# Mutating a minibinder against a Streptomyces ATPase domain protein

Target sequence: MDSRTTGVRQGAPPRGTGPAQFTVRLSSTPRGARLARLSATRWLDEHGVPFRGAASRTAAVVVAELASNAVRHCGGIGRDFRLRLVLGVGPAAGGTLRVEVTDARADKRLPPGLPRSSGRGLVLVNALAERWGVRVNDAVTKTVWAQLRLPAGSVAVRGGRERG

Starting binder: SKKEELAGNLFDLLDIHDEHMELSEEELNDPKIMAKIESRVDAIVKKNAKSEEQYQEFKEAAKIMFAN

The target is a histidine kinase/HSP90-like ATPase domain-containing protein from Streptomyces. Its site is mostly helical, with nonpolar side chains such as Val61, Leu124 and Leu128 alongside the charged Arg34, Arg37 and Arg120. The 68-residue binder meets it mainly through helices 1 and 4.

All structures and binding effects here are computed rather than measured, and may be mistaken. Each mutant is compared with the parent, meaning the best design so far.

## Met65 to Tyr

Changing Met65 to Tyr in binder helix 4 is predicted to strengthen binding. Methionine only grazes the target, whereas the broad ring rests against target Glu65 and Leu124. Elsewhere, binder Asp15 gains a salt bridge to target Arg37 and binder Leu14 loses some packing, so the benefit may not come from the ring alone. This mutant becomes the parent.

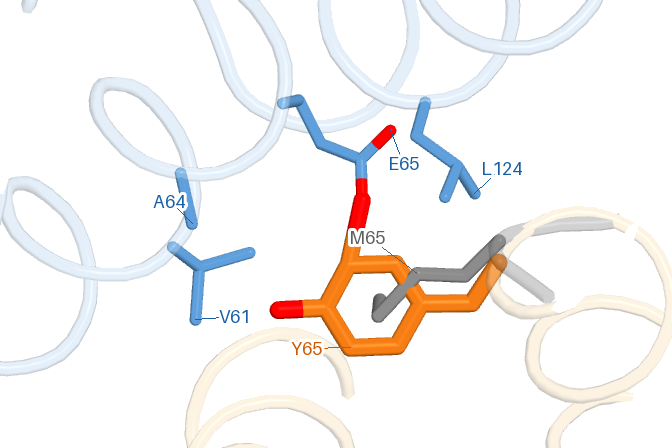
Met65 to Tyr, with the old side chain (gray) overlaid on the new pose, the new one in orange, and target Val61, Ala64, Glu65 and Leu124 in blue. The close-ups each come from a single predicted structure, whose polar contacts are dashed; the text counts only contacts that most of the models share.

## Leu6 to Ala

Leu6 to Ala, in binder helix 1, is computed to be strongly unfavorable. Leucine lies against target Leu128, and with alanine the binder cannot be placed reliably. A methyl group is probably too short to maintain this hydrophobic contact. Leu6 stays.

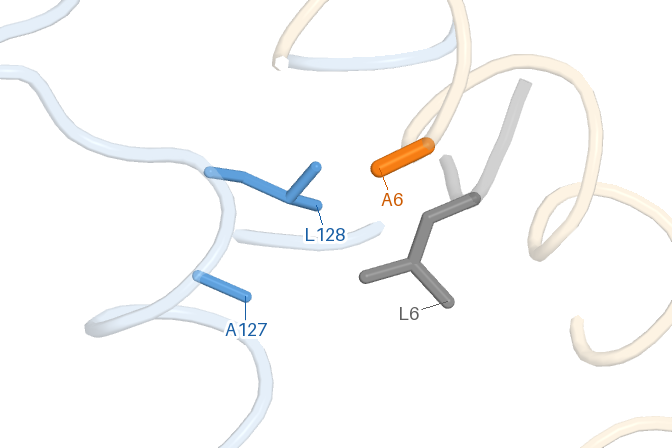
Leu6 to Ala beside target Ala127 and Leu128.

## His17 to Thr

The helix 1 mutant His17 to Thr underperforms badly in silico and is dropped. Histidine brushes target Ser68, and threonine brushes target Arg37. The binder shifts, gaining some packing but losing other contacts, including its Asp15 salt bridge. Threonine's branched β-carbon suits helices poorly, which may explain how so peripheral a residue matters.

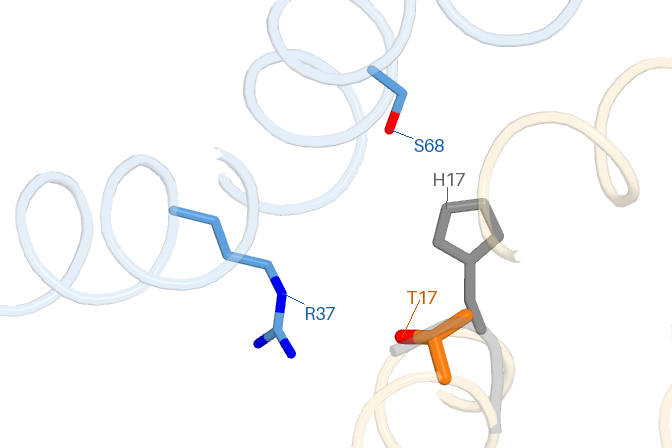
His17 to Thr with target Arg37 and Ser68.

## Ala7 to Tyr

Ala7 to Tyr, also in helix 1, is predicted to weaken binding. Alanine fits against target Thr58 and Leu128, while tyrosine keeps only Leu128. Binder Lys3 and Leu6 also lose their hold on that leucine, suggesting that the ring pushes this end of the helix away. Alanine is retained.

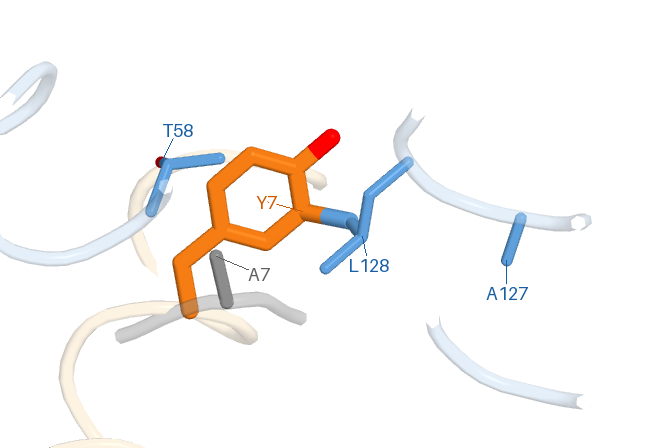
Ala7 to Tyr near target Thr58, Ala127 and Leu128.

## Ile64 to Glu

With Ile64 changed to Glu in helix 4, the design is expected to be a much weaker binder. Isoleucine contacts target Arg120 and Leu124, but the mutant has no dependable binding mode. Despite the nearby arginine, placing a charge against leucine is probably too costly. The parent is unchanged.

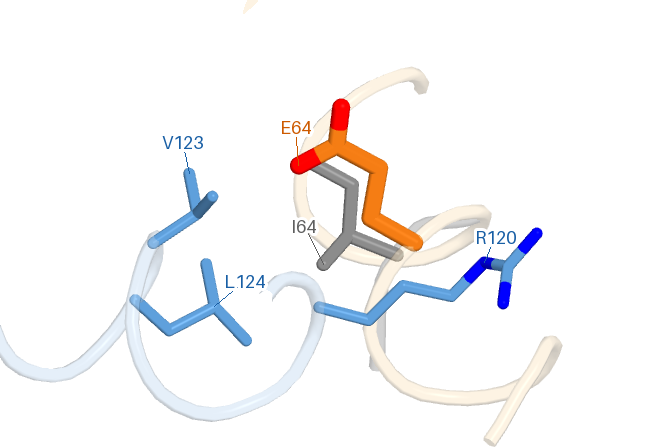
Ile64 to Glu, overlaid on the parent's pose, with target Arg120, Val123 and Leu124.

## Asp18 to Ser

Asp18 to Ser, in helix 1, is predicted to be beneficial. Aspartate forms salt bridges with target Arg34 and Arg37. Serine gives these up, but still touches Arg34 and hydrogen-bonds to Arg37. Binder Leu14 gains a backbone hydrogen bond to target Arg37 and recovers contact with target Ala60 and Val61, although binder Lys3 loses its hydrogen bond to the backbone of target Ala129.

The smaller residue may let the helix settle more snugly, outweighing the lost charge pairs. Ser18 is carried forward.

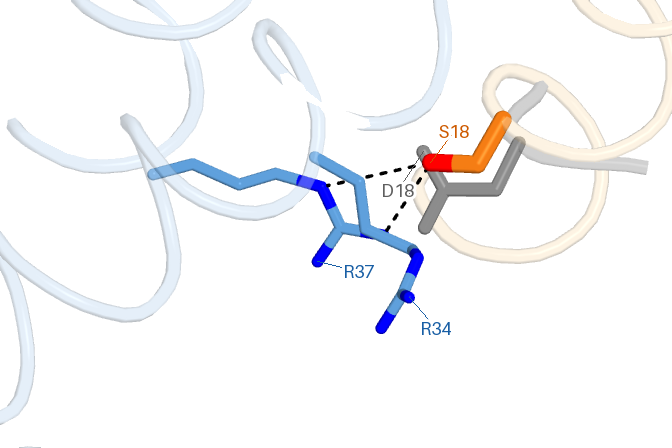
Asp18 to Ser with target Arg34 and Arg37.

## Tyr65 to Met

Reverting Tyr65 to Met gives a mutant that outperforms the parent in silico. The ring's packing against target Glu65 and Leu124 gives way to light contact with those residues and Val61, which does not explain the gain. The preference here may depend on binder position 18, now serine. The new parent carries Ser18 and Met65.

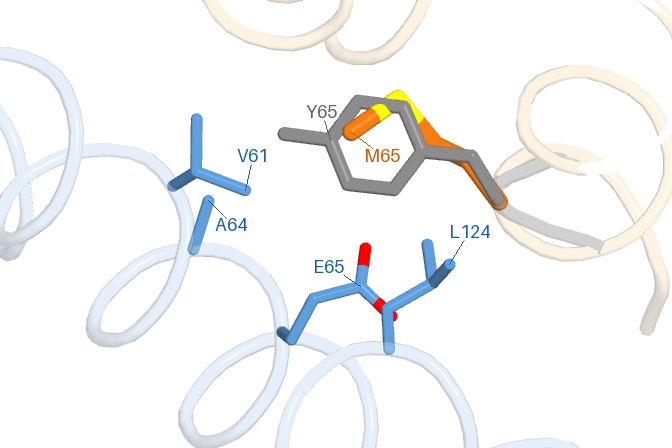
Tyr65 to Met among target Val61, Ala64, Glu65 and Leu124.

## Met21 to Arg

Met21 to Arg, late in helix 1, is predicted to be highly deleterious. Methionine nestles among target Pro30, Ala33, Ser68 and Val71, whereas arginine finds no lasting partner. The binder moves, making new contacts but losing packing through its Leu6 and Leu14. This largely nonpolar patch seems unable to accommodate a charge, and Met21 stays.

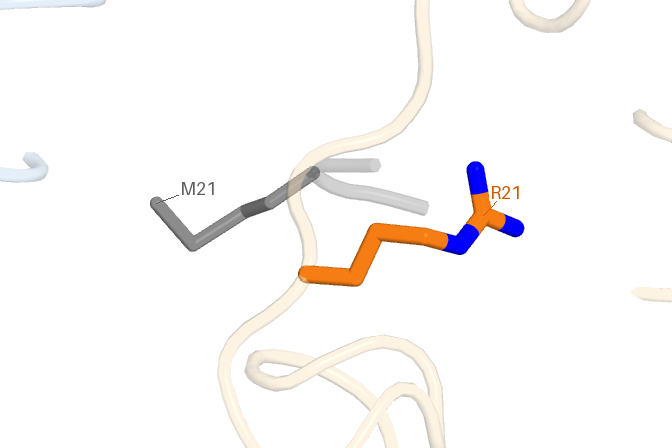
Met21 to Arg, with the old binder overlaid on the new pose and no target residue near enough to draw.

## Glu4 to Ala

Glu4 to Ala, early in helix 1, is predicted to be neutral. Glutamate touches target Ala54 and alanine makes no consistent contact, so this interaction appears dispensable. The mutation is not adopted.

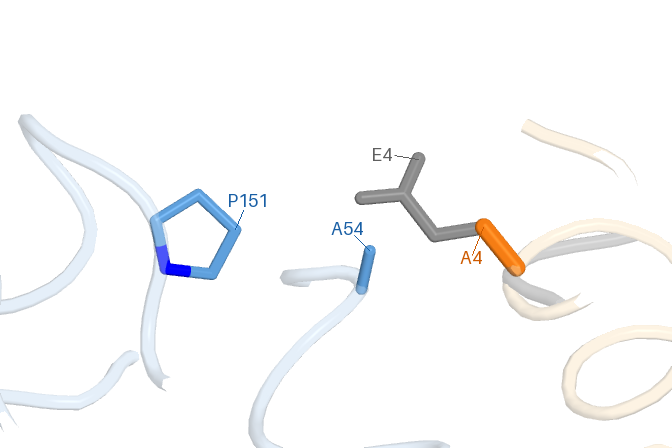
Glu4 to Ala with target Ala54 and Pro151.

## Ile64 to Met

Binding is predicted to change little with Ile64 to Met. Both side chains cover target Val123 and Leu124. Taken with the glutamate mutant, this suggests that nonpolar character matters more here than exact shape. The parent keeps isoleucine.

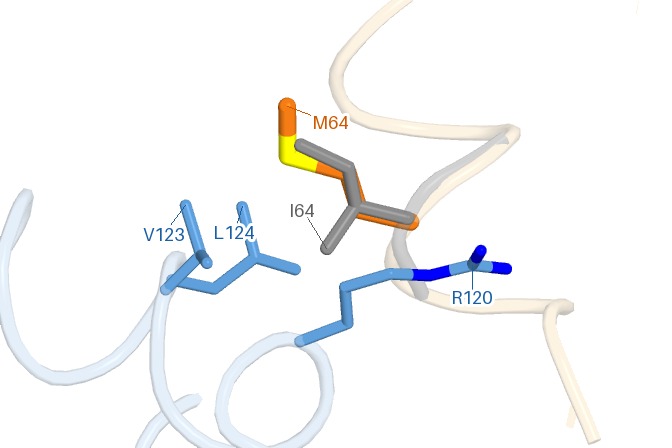
Ile64 to Met near target Arg120, Val123 and Leu124.

## Phe11 to Tyr

The helix 1 mutant Phe11 to Tyr roughly matches the parent in silico. Either ring lies against target Arg57 and Ala60, and the added hydroxyl seems neither to help nor to obstruct. Phenylalanine remains.

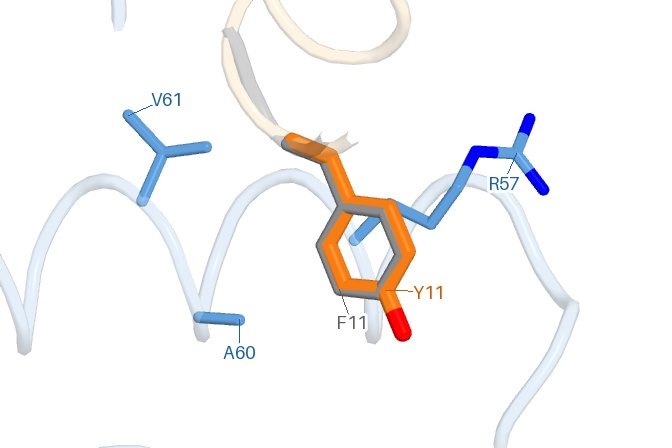
Phe11 to Tyr with target Arg57, Ala60 and Val61.

## Ala67 to Ser

Ala67 to Ser, in the binder's C-terminal loop, is computed to be neutral and is not kept. Alanine's contact with target Arg120 disappears without replacement, so it probably contributes little.

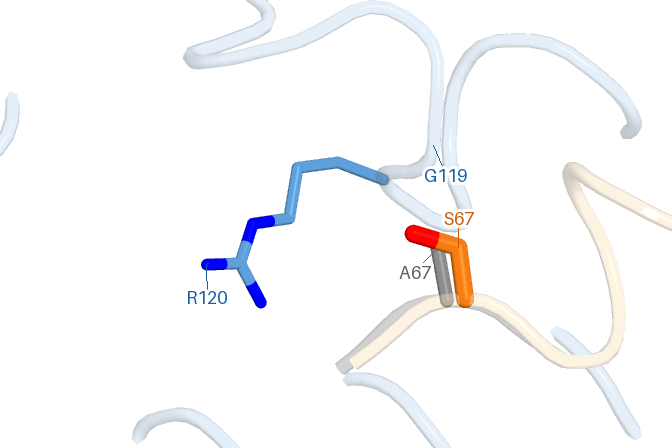
Ala67 to Ser beside target Gly119 and Arg120.

## Leu10 to Tyr

Leu10 to Tyr, in helix 1, is predicted to weaken binding sharply. Tyrosine meets the same target residues as leucine, Val61 and Leu124. However, binder Ile64 loses target Leu124, and binder Met21 loses target Ala33. The larger ring may preserve its own contacts at the expense of others. Leucine stays.

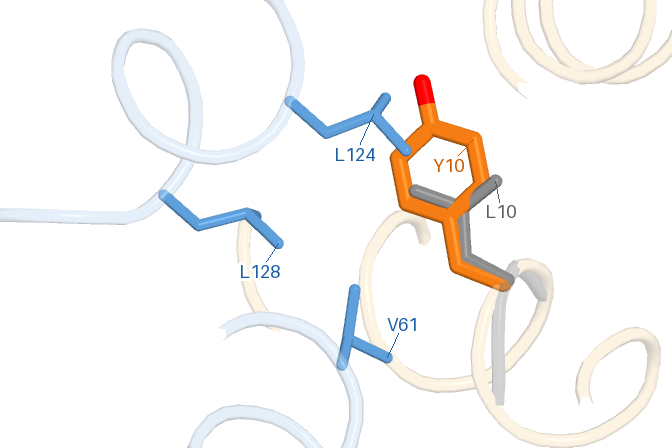
Leu10 to Tyr with target Val61, Leu124 and Leu128.

## Leu14 to Tyr

One helical turn along, Leu14 to Tyr is computed to be very unfavorable. Leucine contacts target Arg37, Ala60 and Val61. Tyrosine trades Ala60 for Ala64 and loses the backbone hydrogen bond to Arg37, while binder Asp15 and Ser18 lose their polar links to that arginine. Extra bulk apparently disrupts the whole network, and the mutant is discarded.

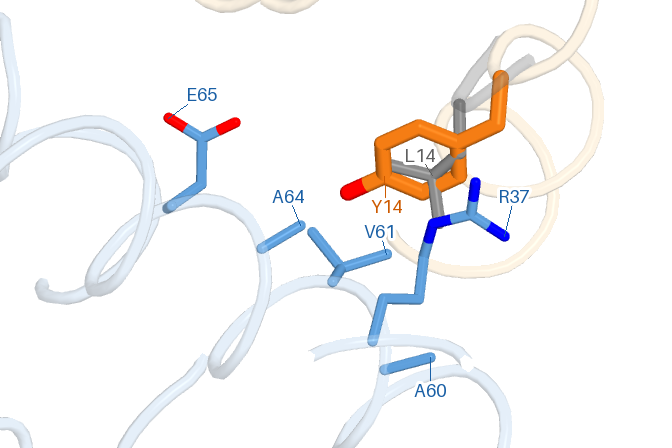
Leu14 to Tyr among target Arg37, Ala60, Val61, Ala64 and Glu65.

## Ala61 to Thr

The helix 4 mutant Ala61 to Thr is expected to bind about as well as the parent. Threonine makes fuller contact with target Leu124, which alanine only skims, but added contact need not bring a gain. Alanine is kept.

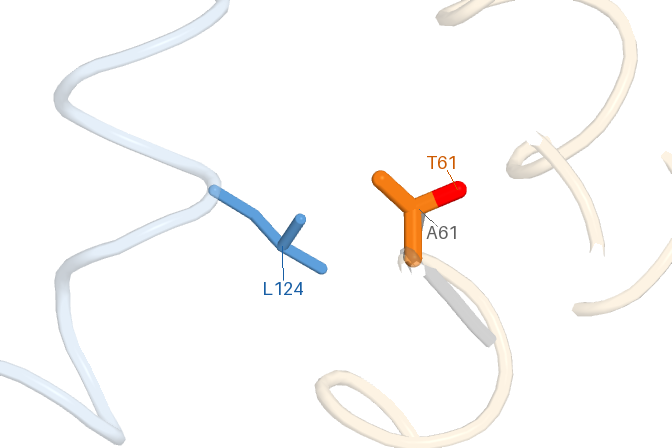
Ala61 to Thr beside target Leu124.

## Glu22 to Ile

Glu22 to Ile, at the end of helix 1, is predicted to be strongly deleterious. Glutamate rests against target Pro30, while the mutant's placement is uncertain. That contact hardly explains so large an effect, though losing a negative charge near the target's arginines may contribute. Glu22 stays.

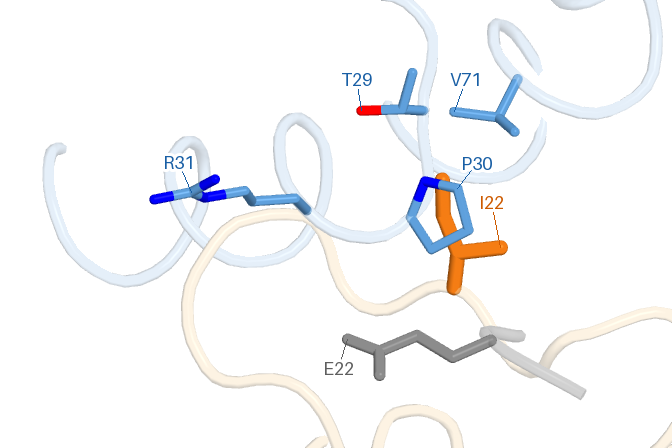
Glu22 to Ile, overlaid on the parent's pose, with target Thr29, Pro30, Arg31 and Val71.

## Lys36 to Asp

Lys36 to Asp, a charge reversal in helix 3, is predicted to be neutral. Neither residue engages the target consistently, and binder Met21 loses its contact with target Ala33 at no evident cost. The parent stands.

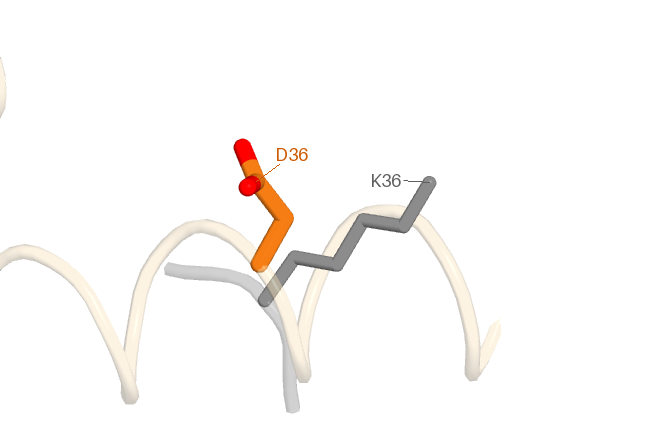
Lys36 to Asp, with no target residue close enough to show.

## Leu10 to Arg

Leu10 to Arg underperforms by a wide margin in silico and is rejected. Leucine sits against target Val61 and Leu124, but with arginine no convincing complex emerges. Burying a charge between these hydrophobic residues is the likely penalty.

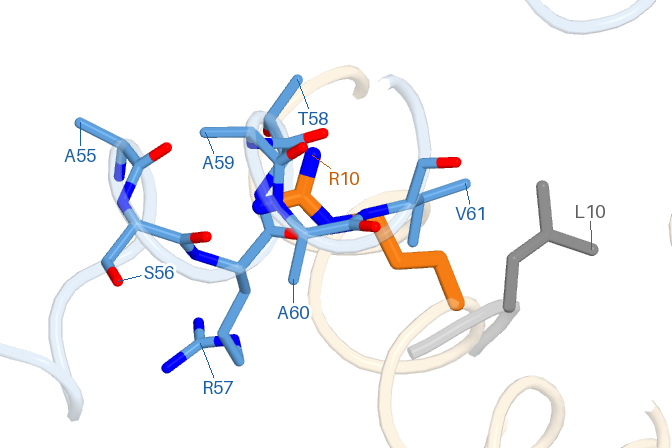
Leu10 to Arg, overlaid on the parent's pose, with target residues Ala55 through Val61.

## The resulting design and the target's preferences

Best design overall: SKKEELAGNLFDLLDIHSEHMELSEEELNDPKIMAKIESRVDAIVKKNAKSEEQYQEFKEAAKIMFAN

Because binder position 65 returns to methionine, this design differs from the start only by Asp18 to Ser. It is expected to be a much stronger binder, and its interface is modelled with confidence.

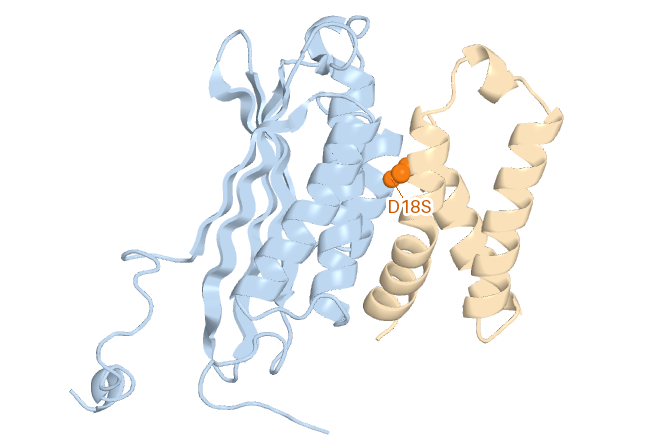
The final complex, with the target in pale blue, the binder in pale orange and the changed side chain, Ser18, as orange spheres.

The predictions favor a closely fitted nonpolar face on binder helix 1: Leu6 against target Leu128, Leu10 against target Val61 and Leu124, Leu14 against target Ala60 and Val61, and Met21 in the patch around target Pro30. On the binder, they also favor a small residue at 7, a small hydrogen-bonding residue at 18, and keeping His17 and Glu22. Either phenylalanine or tyrosine serves at 11, and either isoleucine or methionine at 64, while the choice at 65 appears to depend on context.

The changes to avoid, by these predictions, are shortening binder Leu6, putting bulky rings at 7, 10 or 14, and introducing charge at 10, 21 or 64.